Engineer: The target is exodeoxyribonuclease III from Poeciliinae, possibly just one domain of it: DKIIVFFDLETTGLDTSQCDIIQLAAVCEERVFNKYTVPQQNIDEGATEVNGFTVQSGHLVLYESPVETIPIDDLLTSFIDFLRSFQRPVLLAAHNVKRFDAPVLTRVMKKYDLYPQFQQVVSGFLDTLLLSKRLFLGMQSYSQVSLVKIFLQRSYDAHNAEEDAKMLQELYKVWRPDQFTVLASTSEFI

The starting antibody Fv is: VH: EVKLEESGGGLVQPGGSMKLSCAASGFTLNVYFMNWVRQSPEKGLEWVAEIVNIPNNEAIYYAESVKERFTILRDDSKSSVYLQMNSLRAEDTGIYYCSRESVLDEDRGAFVMDVWGAGTTVTVSS VL: DIQMTQSPTSLSASVGETVTITCRTSENVGRYLTWYQQKQGKSPQVLVYNAKNLGDGVPSRFSGSGSGTQYSLKINSLQPEDFGTYYCQHTWRWPYTFGGGTKLEIK

Predicted complex (target, then binder):
Amino acid sequence: DKIIVFFDLETTGLDTSQCDIIQLAAVCEERVFNKYTVPQQNIDEGATEVNGFTVQSGHLVLYESPVETIPIDDLLTSFIDFLRSFQRPVLLAAHNVKRFDAPVLTRVMKKYDLYPQFQQVVSGFLDTLLLSKRLFLGMQSYSQVSLVKIFLQRSYDAHNAEEDAKMLQELYKVWRPDQFTVLASTSEFI
Amino acid sequence: EVKLEESGGGLVQPGGSMKLSCAASGFTLNVYFMNWVRQSPEKGLEWVAEIVNIPNNEAIYYAESVKERFTILRDDSKSSVYLQMNSLRAEDTGIYYCSRESVLDEDRGAFVMDVWGAGTTVTVSS
Amino acid sequence: DIQMTQSPTSLSASVGETVTITCRTSENVGRYLTWYQQKQGKSPQVLVYNAKNLGDGVPSRFSGSGSGTQYSLKINSLQPEDFGTYYCQHTWRWPYTFGGGTKLEIK
Repeated sequence: DKIIVFFDLETTGLDTSQCDIIQLAAVCEERVFNKYTVPQQNIDEGATEVNGFTVQSGHLVLYESPVETIPIDDLLTSFIDFLRSFQRPVLLAAHNVKRFDAPVLTRVMKKYDLYPQFQQVVSGFLDTLLLSKRLFLGMQSYSQVSLVKIFLQRSYDAHNAEEDAKMLQELYKVWRPDQFTVLASTSEFI
Repeated sequence: EVKLEESGGGLVQPGGSMKLSCAASGFTLNVYFMNWVRQSPEKGLEWVAEIVNIPNNEAIYYAESVKERFTILRDDSKSSVYLQMNSLRAEDTGIYYCSRESVLDEDRGAFVMDVWGAGTTVTVSS
Repeated sequence: DIQMTQSPTSLSASVGETVTITCRTSENVGRYLTWYQQKQGKSPQVLVYNAKNLGDGVPSRFSGSGSGTQYSLKINSLQPEDFGTYYCQHTWRWPYTFGGGTKLEIK
């Protein structure tokens, strides 16, 4: 009875205790959330190399094109409203979410005093990396890029959050995992 | 030592059939993507087929030029990959290599044929 | 199918020279571009992967560059052991394709 919403974050770096969100995208069927914000810290050089974001004169730029942004608190409240609109408990799914996306999102929601509202609309996180490992033993790679190439017969250059979330939804549809395996790969709120 | 050894090549008439074998040693075959690649003076290197082992399933891909005529197979218990070639044509003449395809950059993905056999020669001639 | 056009088809150069081999692709293949070296009588060996990364044990005089549809392999200070044939290959999507090859001969 829960609905699964696939999401992805682009951030200023890989340190989940410190990094800022740059882009949050989420997809459920045809509905798409995709918002950007100007981070309050410098974007790591390694992060820019893979995701293409820079800040130029206070404006967020993707590769060489300006990107429309909103303040982080408006981004977070809009995301909560997007999730609330499903009127059902939401399971947020992302690849390696347990080790990366959930810690980052949780810290940021707490920083802006939105964590209680977030918990009211989200029942937990589904880690599609863990799910893939439970479904398919013995693969040489469980990266999202590798899984997309194998199961969807597509290559794409990752690190666009909306495209990443869409690809993850397509993987889930092809995998058709049973409820037990999904629950085993889920971290619920206590 | 990681090693691939092809066998089964030889002379065959147009329209004939031939089965190539590739024996793998030094690694667990079922973890890797396995390929056949052929080489001729006229076309150089030409990818022929790939078989990807997914637990309880397989994904198989063919070059258009061999589709419907060639069948790639694997037997993980014998650490072997095979290429059944039917309805052979003169254009199928060449050296056939078995290759292992690895993912070298797990974070970004680099699909690379990192181990090749020495090849087995197939000659299709009347 | 993605067409891979290598140039030149053949090249003669002296030891110590710098040479550049190019590979043009009919579609954007991103970083999924590999260079192989094939010495006479041997099977191909990985030289550069992901367009820019040297394979294990490959000397630093080799370098790869490019993105999108234009890629290059550069060999600085050419050595006698560098003669052979060089192939580019993409693994962006099936079918994989190779360039036509570049034969490098040492004068």

Analyst: Every structure and effect on binding here is a model's prediction, presumably a reasonable guess, and none is measured.

Engineer: Numbering sequentially along each chain, what happens with VH phenylalanine 111 to asparagine, in CDR-H3?

Analyst: The starting design has no reliable placement on the target, so Phe111 has no contacts to assign. The substitution is expected to hurt. The variant is just as hard to place, which leaves the cause open, and the starting design remains the current lead.

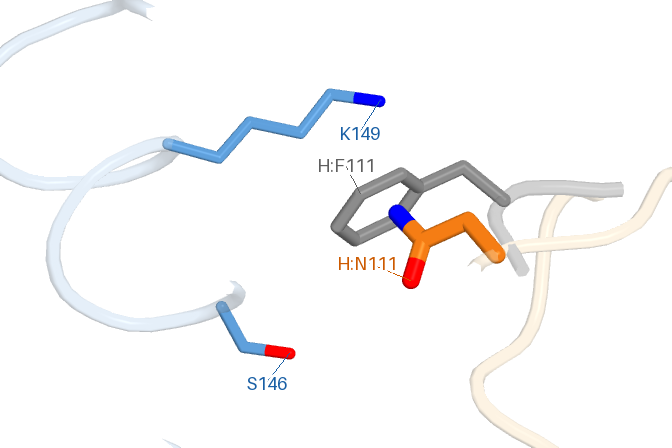
VH phenylalanine 111 to asparagine near target Ser146 and Lys149, with the old side chain gray, the new one orange and target residues blue. Only one of the repeated predictions is pictured each time, with dashes for its possible hydrogen bonds; only those that persist from model to model count as bonds in the text.

Engineer: What about VH phenylalanine 33 to tyrosine, in CDR-H1?

Analyst: The partners of Phe33 are likewise unknown. Little change is expected, and the current lead stays. Tyr33 does rest against target Ile150, but adding a hydroxyl to the ring brings no evident advantage.

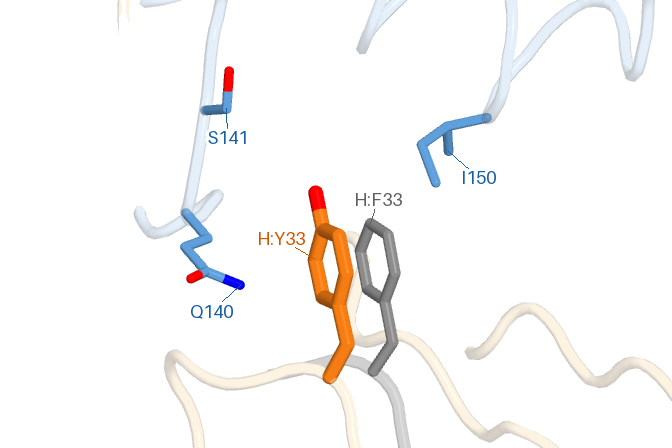
VH phenylalanine 33 to tyrosine, with target Gln140, Ser141 and Ile150.

Engineer: And its neighbor, VH tyrosine 32 to asparagine?

Analyst: Tyr32 cannot be tied to any target residue at this stage. Replacing it is expected to make no real difference, so it stays. With the docking still uncertain, this says little about what the position prefers.

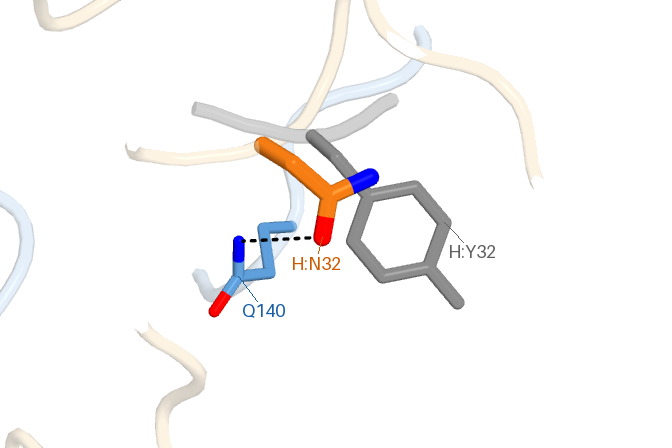
VH tyrosine 32 to asparagine, with target Gln140.

Engineer: How does VH valine 52 to isoleucine fare, in CDR-H2?

Analyst: Val52 has no dependable position against the target either. This one is expected to help, and it becomes the current lead. The antibody now settles into a pose, although Ile52 makes no consistent target contact. Its extra carbon might improve packing around the loop, but the contacts don't explain the gain.

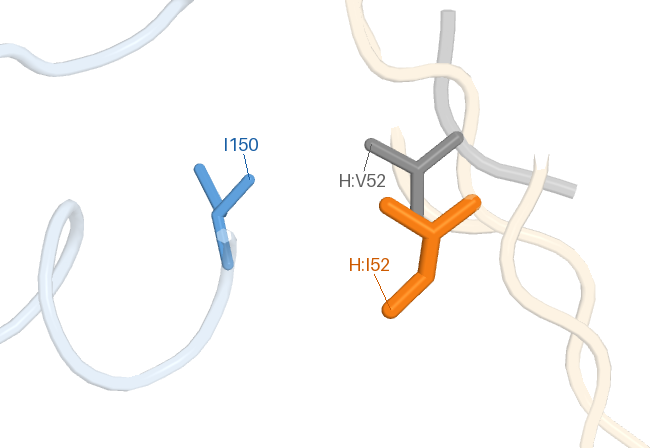
VH valine 52 to isoleucine, with target Ile150.

Engineer: What does VH phenylalanine 111 to histidine do?

Analyst: In the current lead, Phe111 lies against target Val145, Ser146 and Lys149, along a helix. Histidine is expected to hurt, so Phe111 stays. His111 forms a hydrogen bond to Ser146 and still touches Lys149, but loses Val145. In this setting, the polar bond may not repay the lost hydrophobic packing.

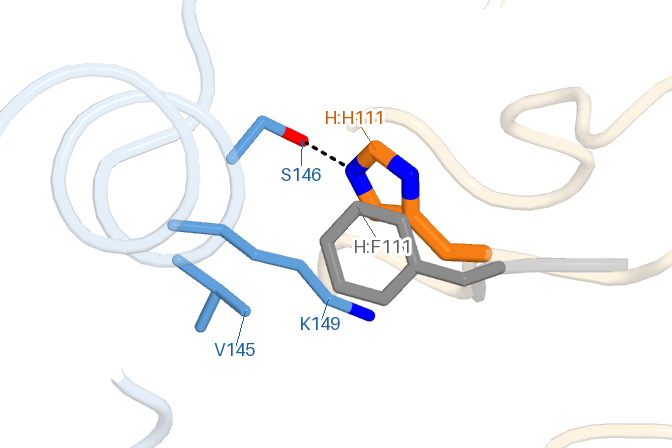
VH phenylalanine 111 to histidine, with target Val145, Ser146 and Lys149.

Engineer: How about VL tryptophan 92 to tyrosine, in CDR-L3?

Analyst: Trp92 leans on target Tyr156 and makes a backbone hydrogen bond to Ser155. The swap is expected to hurt badly and is dropped. The variant no longer docks reliably, which suggests that the broad indole supports this target loop in a way a single ring cannot.

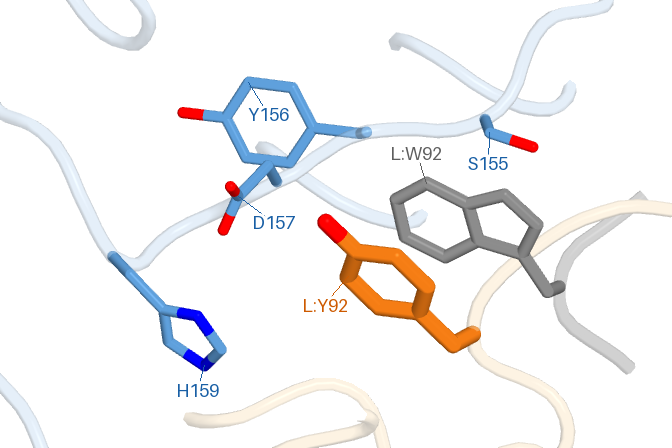
VL tryptophan 92 to tyrosine, with target Ser155, Tyr156, Asp157 and His159.

Engineer: And VH glycine 109 to arginine, in CDR-H3?

Analyst: Gly109 only grazes target Ser143 and Val145. Arginine is expected to hurt a great deal, so glycine stays. Again the pose becomes uncertain. There may be no room for a long side chain, or the loop may need a backbone shape that glycine adopts most easily.

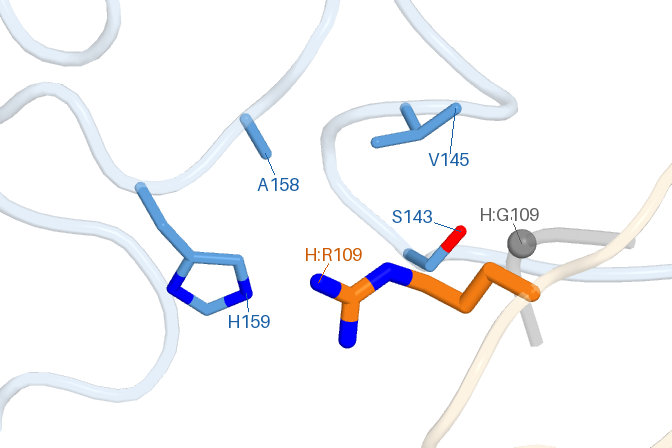
VH glycine 109 to arginine, with target Ser143, Val145, Ala158 and His159.

Engineer: What comes of VH phenylalanine 33 to glutamate?

Analyst: Phe33 now sits against target Ile150. Glutamate is expected to help, making this variant the current lead. Glu33 trades that packing for a hydrogen bond to target Gln140. Since tyrosine changed little earlier, the site may suit a flexible, charged acceptor better than a ring.

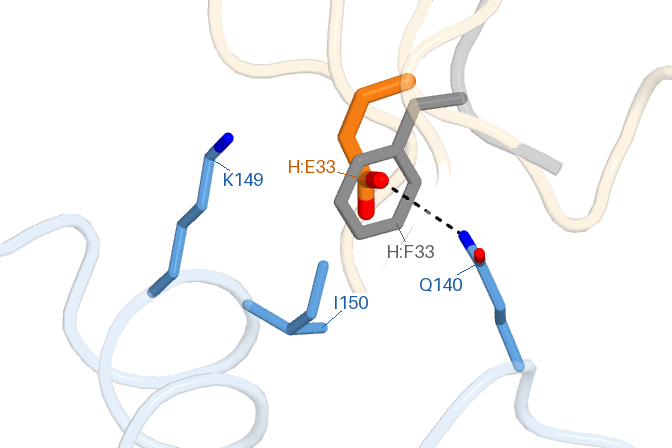
VH phenylalanine 33 to glutamate, with target Gln140, Lys149 and Ile150.

Engineer: What about VL glycine 30 to asparagine, in CDR-L1?

Analyst: Gly30 has no lasting contact with the target. The substitution is expected to hurt and is not kept. Asn30 reaches target Asp157, and hydrogen bonds appear from VH Glu106 to target Ser141, VH Asp107 to target His159, and VL Arg31 to the backbone of target Glu49. Only VH Arg108 against target Val50 is lost. The contacts don't account for the decline, so a busier interface need not be a better one.

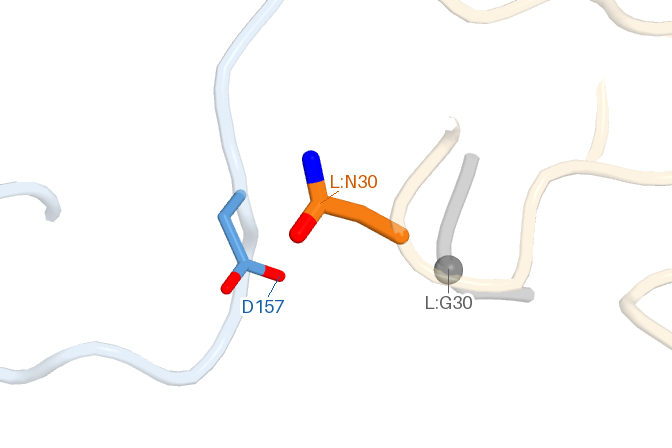
VL glycine 30 to asparagine, with target Asp157.

Engineer: How does VL tryptophan 94 to tyrosine turn out, in CDR-L3?

Analyst: Trp94 presses against target Lys149 and Gln153. Tyrosine is expected to help, and this becomes the current lead. Tyr94 only brushes those residues, but VH Ile52 now meets target Ile150, VH Ala59 packs against target Gln153, and VH Tyr61 hydrogen bonds to it. VH Arg108 leaves target Val50, VH Phe111 leaves target Val145, and VL Trp92 loses its backbone bond to target Ser155. The smaller ring plausibly lets CDR-H2 settle closer.

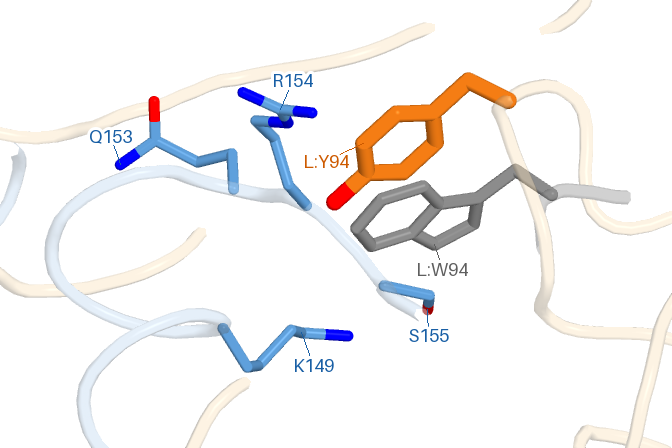
VL tryptophan 94 to tyrosine, with target Lys149, Gln153, Arg154 and Ser155.

Engineer: And from there, VL tyrosine 94 to phenylalanine?

Analyst: Tyr94 has just that light contact with target Lys149 and Gln153. Removing its hydroxyl is expected to hurt, so tyrosine stays. Phe94 packs against Lys149, and VL Lys52 gains a salt bridge to target Glu49. However, VH Glu33 loses its bond to target Gln140 and VH Phe111 comes off target Ile150. Ring size is evidently not everything, and the hydroxyl may suit these polar surroundings.

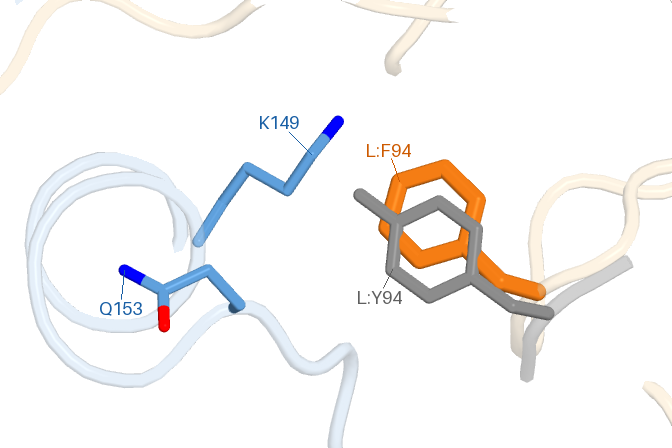
VL tyrosine 94 to phenylalanine, with target Lys149 and Gln153.

Engineer: What about VL tyrosine 94 to arginine?

Analyst: This replaces the same ring skimming target Lys149 and Gln153. It is expected to hurt severely and is set aside. Arg94 brings a positive charge close to Lys149. The contacts that went when tyrosine arrived come back, but VH Ile52 and Phe111 lose target Ile150, and VH Ala59 loses target Gln153. Repulsion and the missing ring probably both disturb the fit.

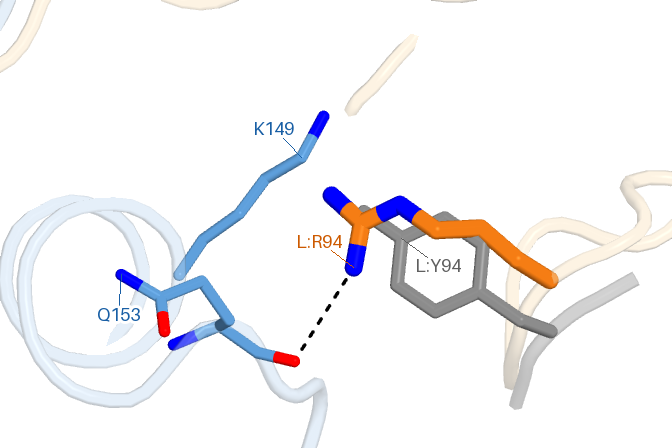
VL tyrosine 94 to arginine, with target Lys149 and Gln153.

Engineer: What does VH phenylalanine 111 to histidine do in the current lead?

Analyst: Phe111 now contacts target Ser146, Lys149 and Ile150. Here histidine is expected to help, and the variant takes over as the current lead. His111 keeps all three partners and adds a hydrogen bond to Ser146, although VH Glu33 loses its bond to target Gln140. Earlier, histidine cost the packing against target Val145. With VH Glu33 and VL Tyr94 in place, that contact is already gone, so the new bond seems to come more cheaply.

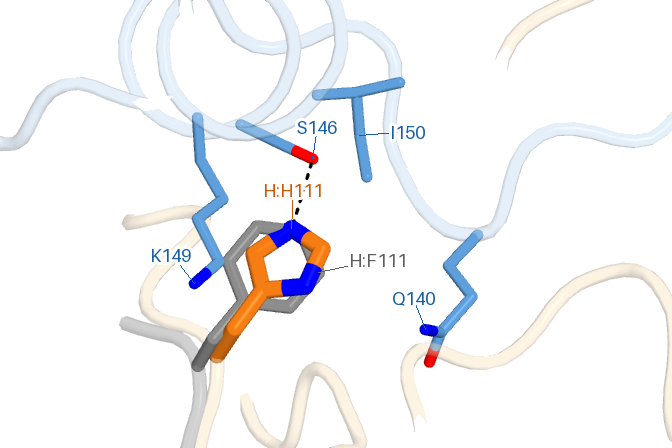
VH phenylalanine 111 to histidine, with target Gln140, Ser146, Lys149 and Ile150.

Engineer: How about VL threonine 91 to arginine, in CDR-L3?

Analyst: Thr91 makes a backbone hydrogen bond to target Ser155. The expected effect is about neutral, and threonine stays. The bond survives, as a backbone interaction often can. Arg91 puts a like charge near target Lys149, while VL Tyr94 gains a hydrogen bond to that lysine, so the two may offset each other.

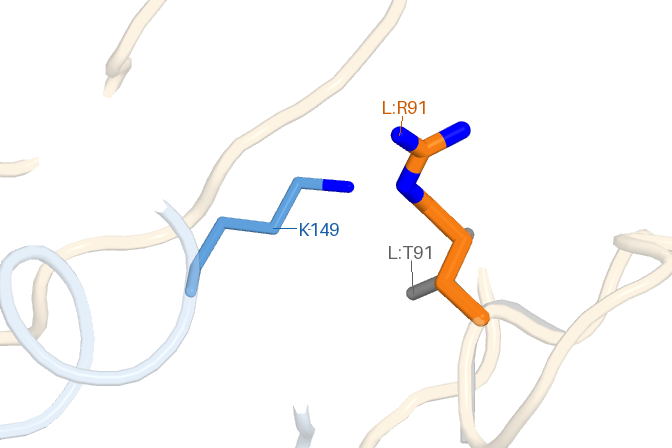
VL threonine 91 to arginine, with target Lys149.

Engineer: And VL tyrosine 32 to methionine, in CDR-L1?

Analyst: Tyr32 lies against target Ser155 and Tyr156 and hydrogen bonds to the backbone of Tyr156. Methionine is expected to hurt and is not carried forward. Met32 keeps only Ser155. Lacking both a ring and a hydroxyl, it apparently cannot replace either interaction with Tyr156.

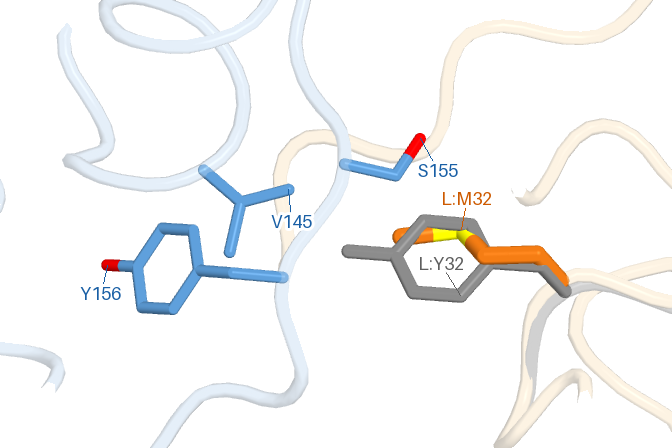
VL tyrosine 32 to methionine, with target Val145, Ser155 and Tyr156.

Engineer: What happens with VL arginine 31 to glutamine, next door?

Analyst: Arg31 has no persistent target partner. No appreciable change is expected, and the current lead stands. Gln31 finds no partner either, so the charge here probably matters little.

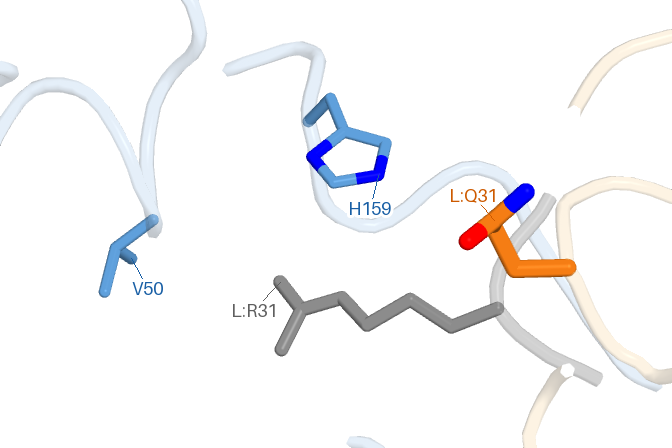
VL arginine 31 to glutamine, with target Val50 and His159.

Engineer: Which design comes out best overall?

Analyst: It carries VH valine 52 to isoleucine, VH phenylalanine 33 to glutamate, VL tryptophan 94 to tyrosine and VH phenylalanine 111 to histidine. It is predicted to bind far better than the start, with a confidently modelled interface. Its sequence is: VH: EVKLEESGGGLVQPGGSMKLSCAASGFTLNVYEMNWVRQSPEKGLEWVAEIINIPNNEAIYYAESVKERFTILRDDSKSSVYLQMNSLRAEDTGIYYCSRESVLDEDRGAHVMDVWGAGTTVTVSS VL: DIQMTQSPTSLSASVGETVTITCRTSENVGRYLTWYQQKQGKSPQVLVYNAKNLGDGVPSRFSGSGSGTQYSLKINSLQPEDFGTYYCQHTWRYPYTFGGGTKLEIK

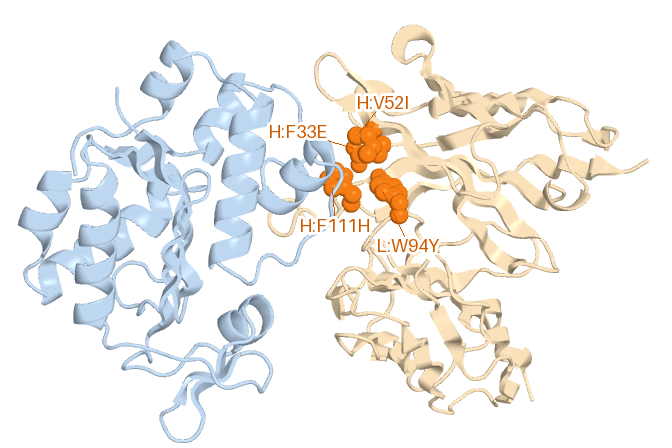
The whole final complex, with the target pale blue, the binder pale orange and the side chains that differ from the start as orange spheres.

Engineer: So what does this target want from a binder?

Analyst: The predictions favor gripping the helix around target Lys149 and the loops on either side. That lysine takes acidic and polar partners: VH Glu50 and Glu101 form salt bridges, and VL Tyr96 adds a hydrogen bond. VH His111 supplies a polar ring for target Ser146, though it is favored only where it preserves the packing. Target Ile150, Phe151 and Phe136 offer hydrophobic surface, covered by VH Ile52, Ile54 and Pro55. VH Glu33, favored over phenylalanine, also ends up against Ile150.

On one flank, the backbone of VH Glu101, Val103 and Glu106 bonds to target Gln140 and Ser141. On the other, VH Ala59 and Tyr61 hold target Gln153, while target Ser155 and Tyr156 call for the aromatic side chains of VL Tyr32 and Trp92, backed by the main chain of VL Thr91.

At VL 94, the predictions favor tyrosine over tryptophan or phenylalanine, and strongly over arginine. They also favor keeping glycine at VH 109 and VL 30, and avoiding a smaller ring at VL 92 or the loss of the tyrosine at VL 32.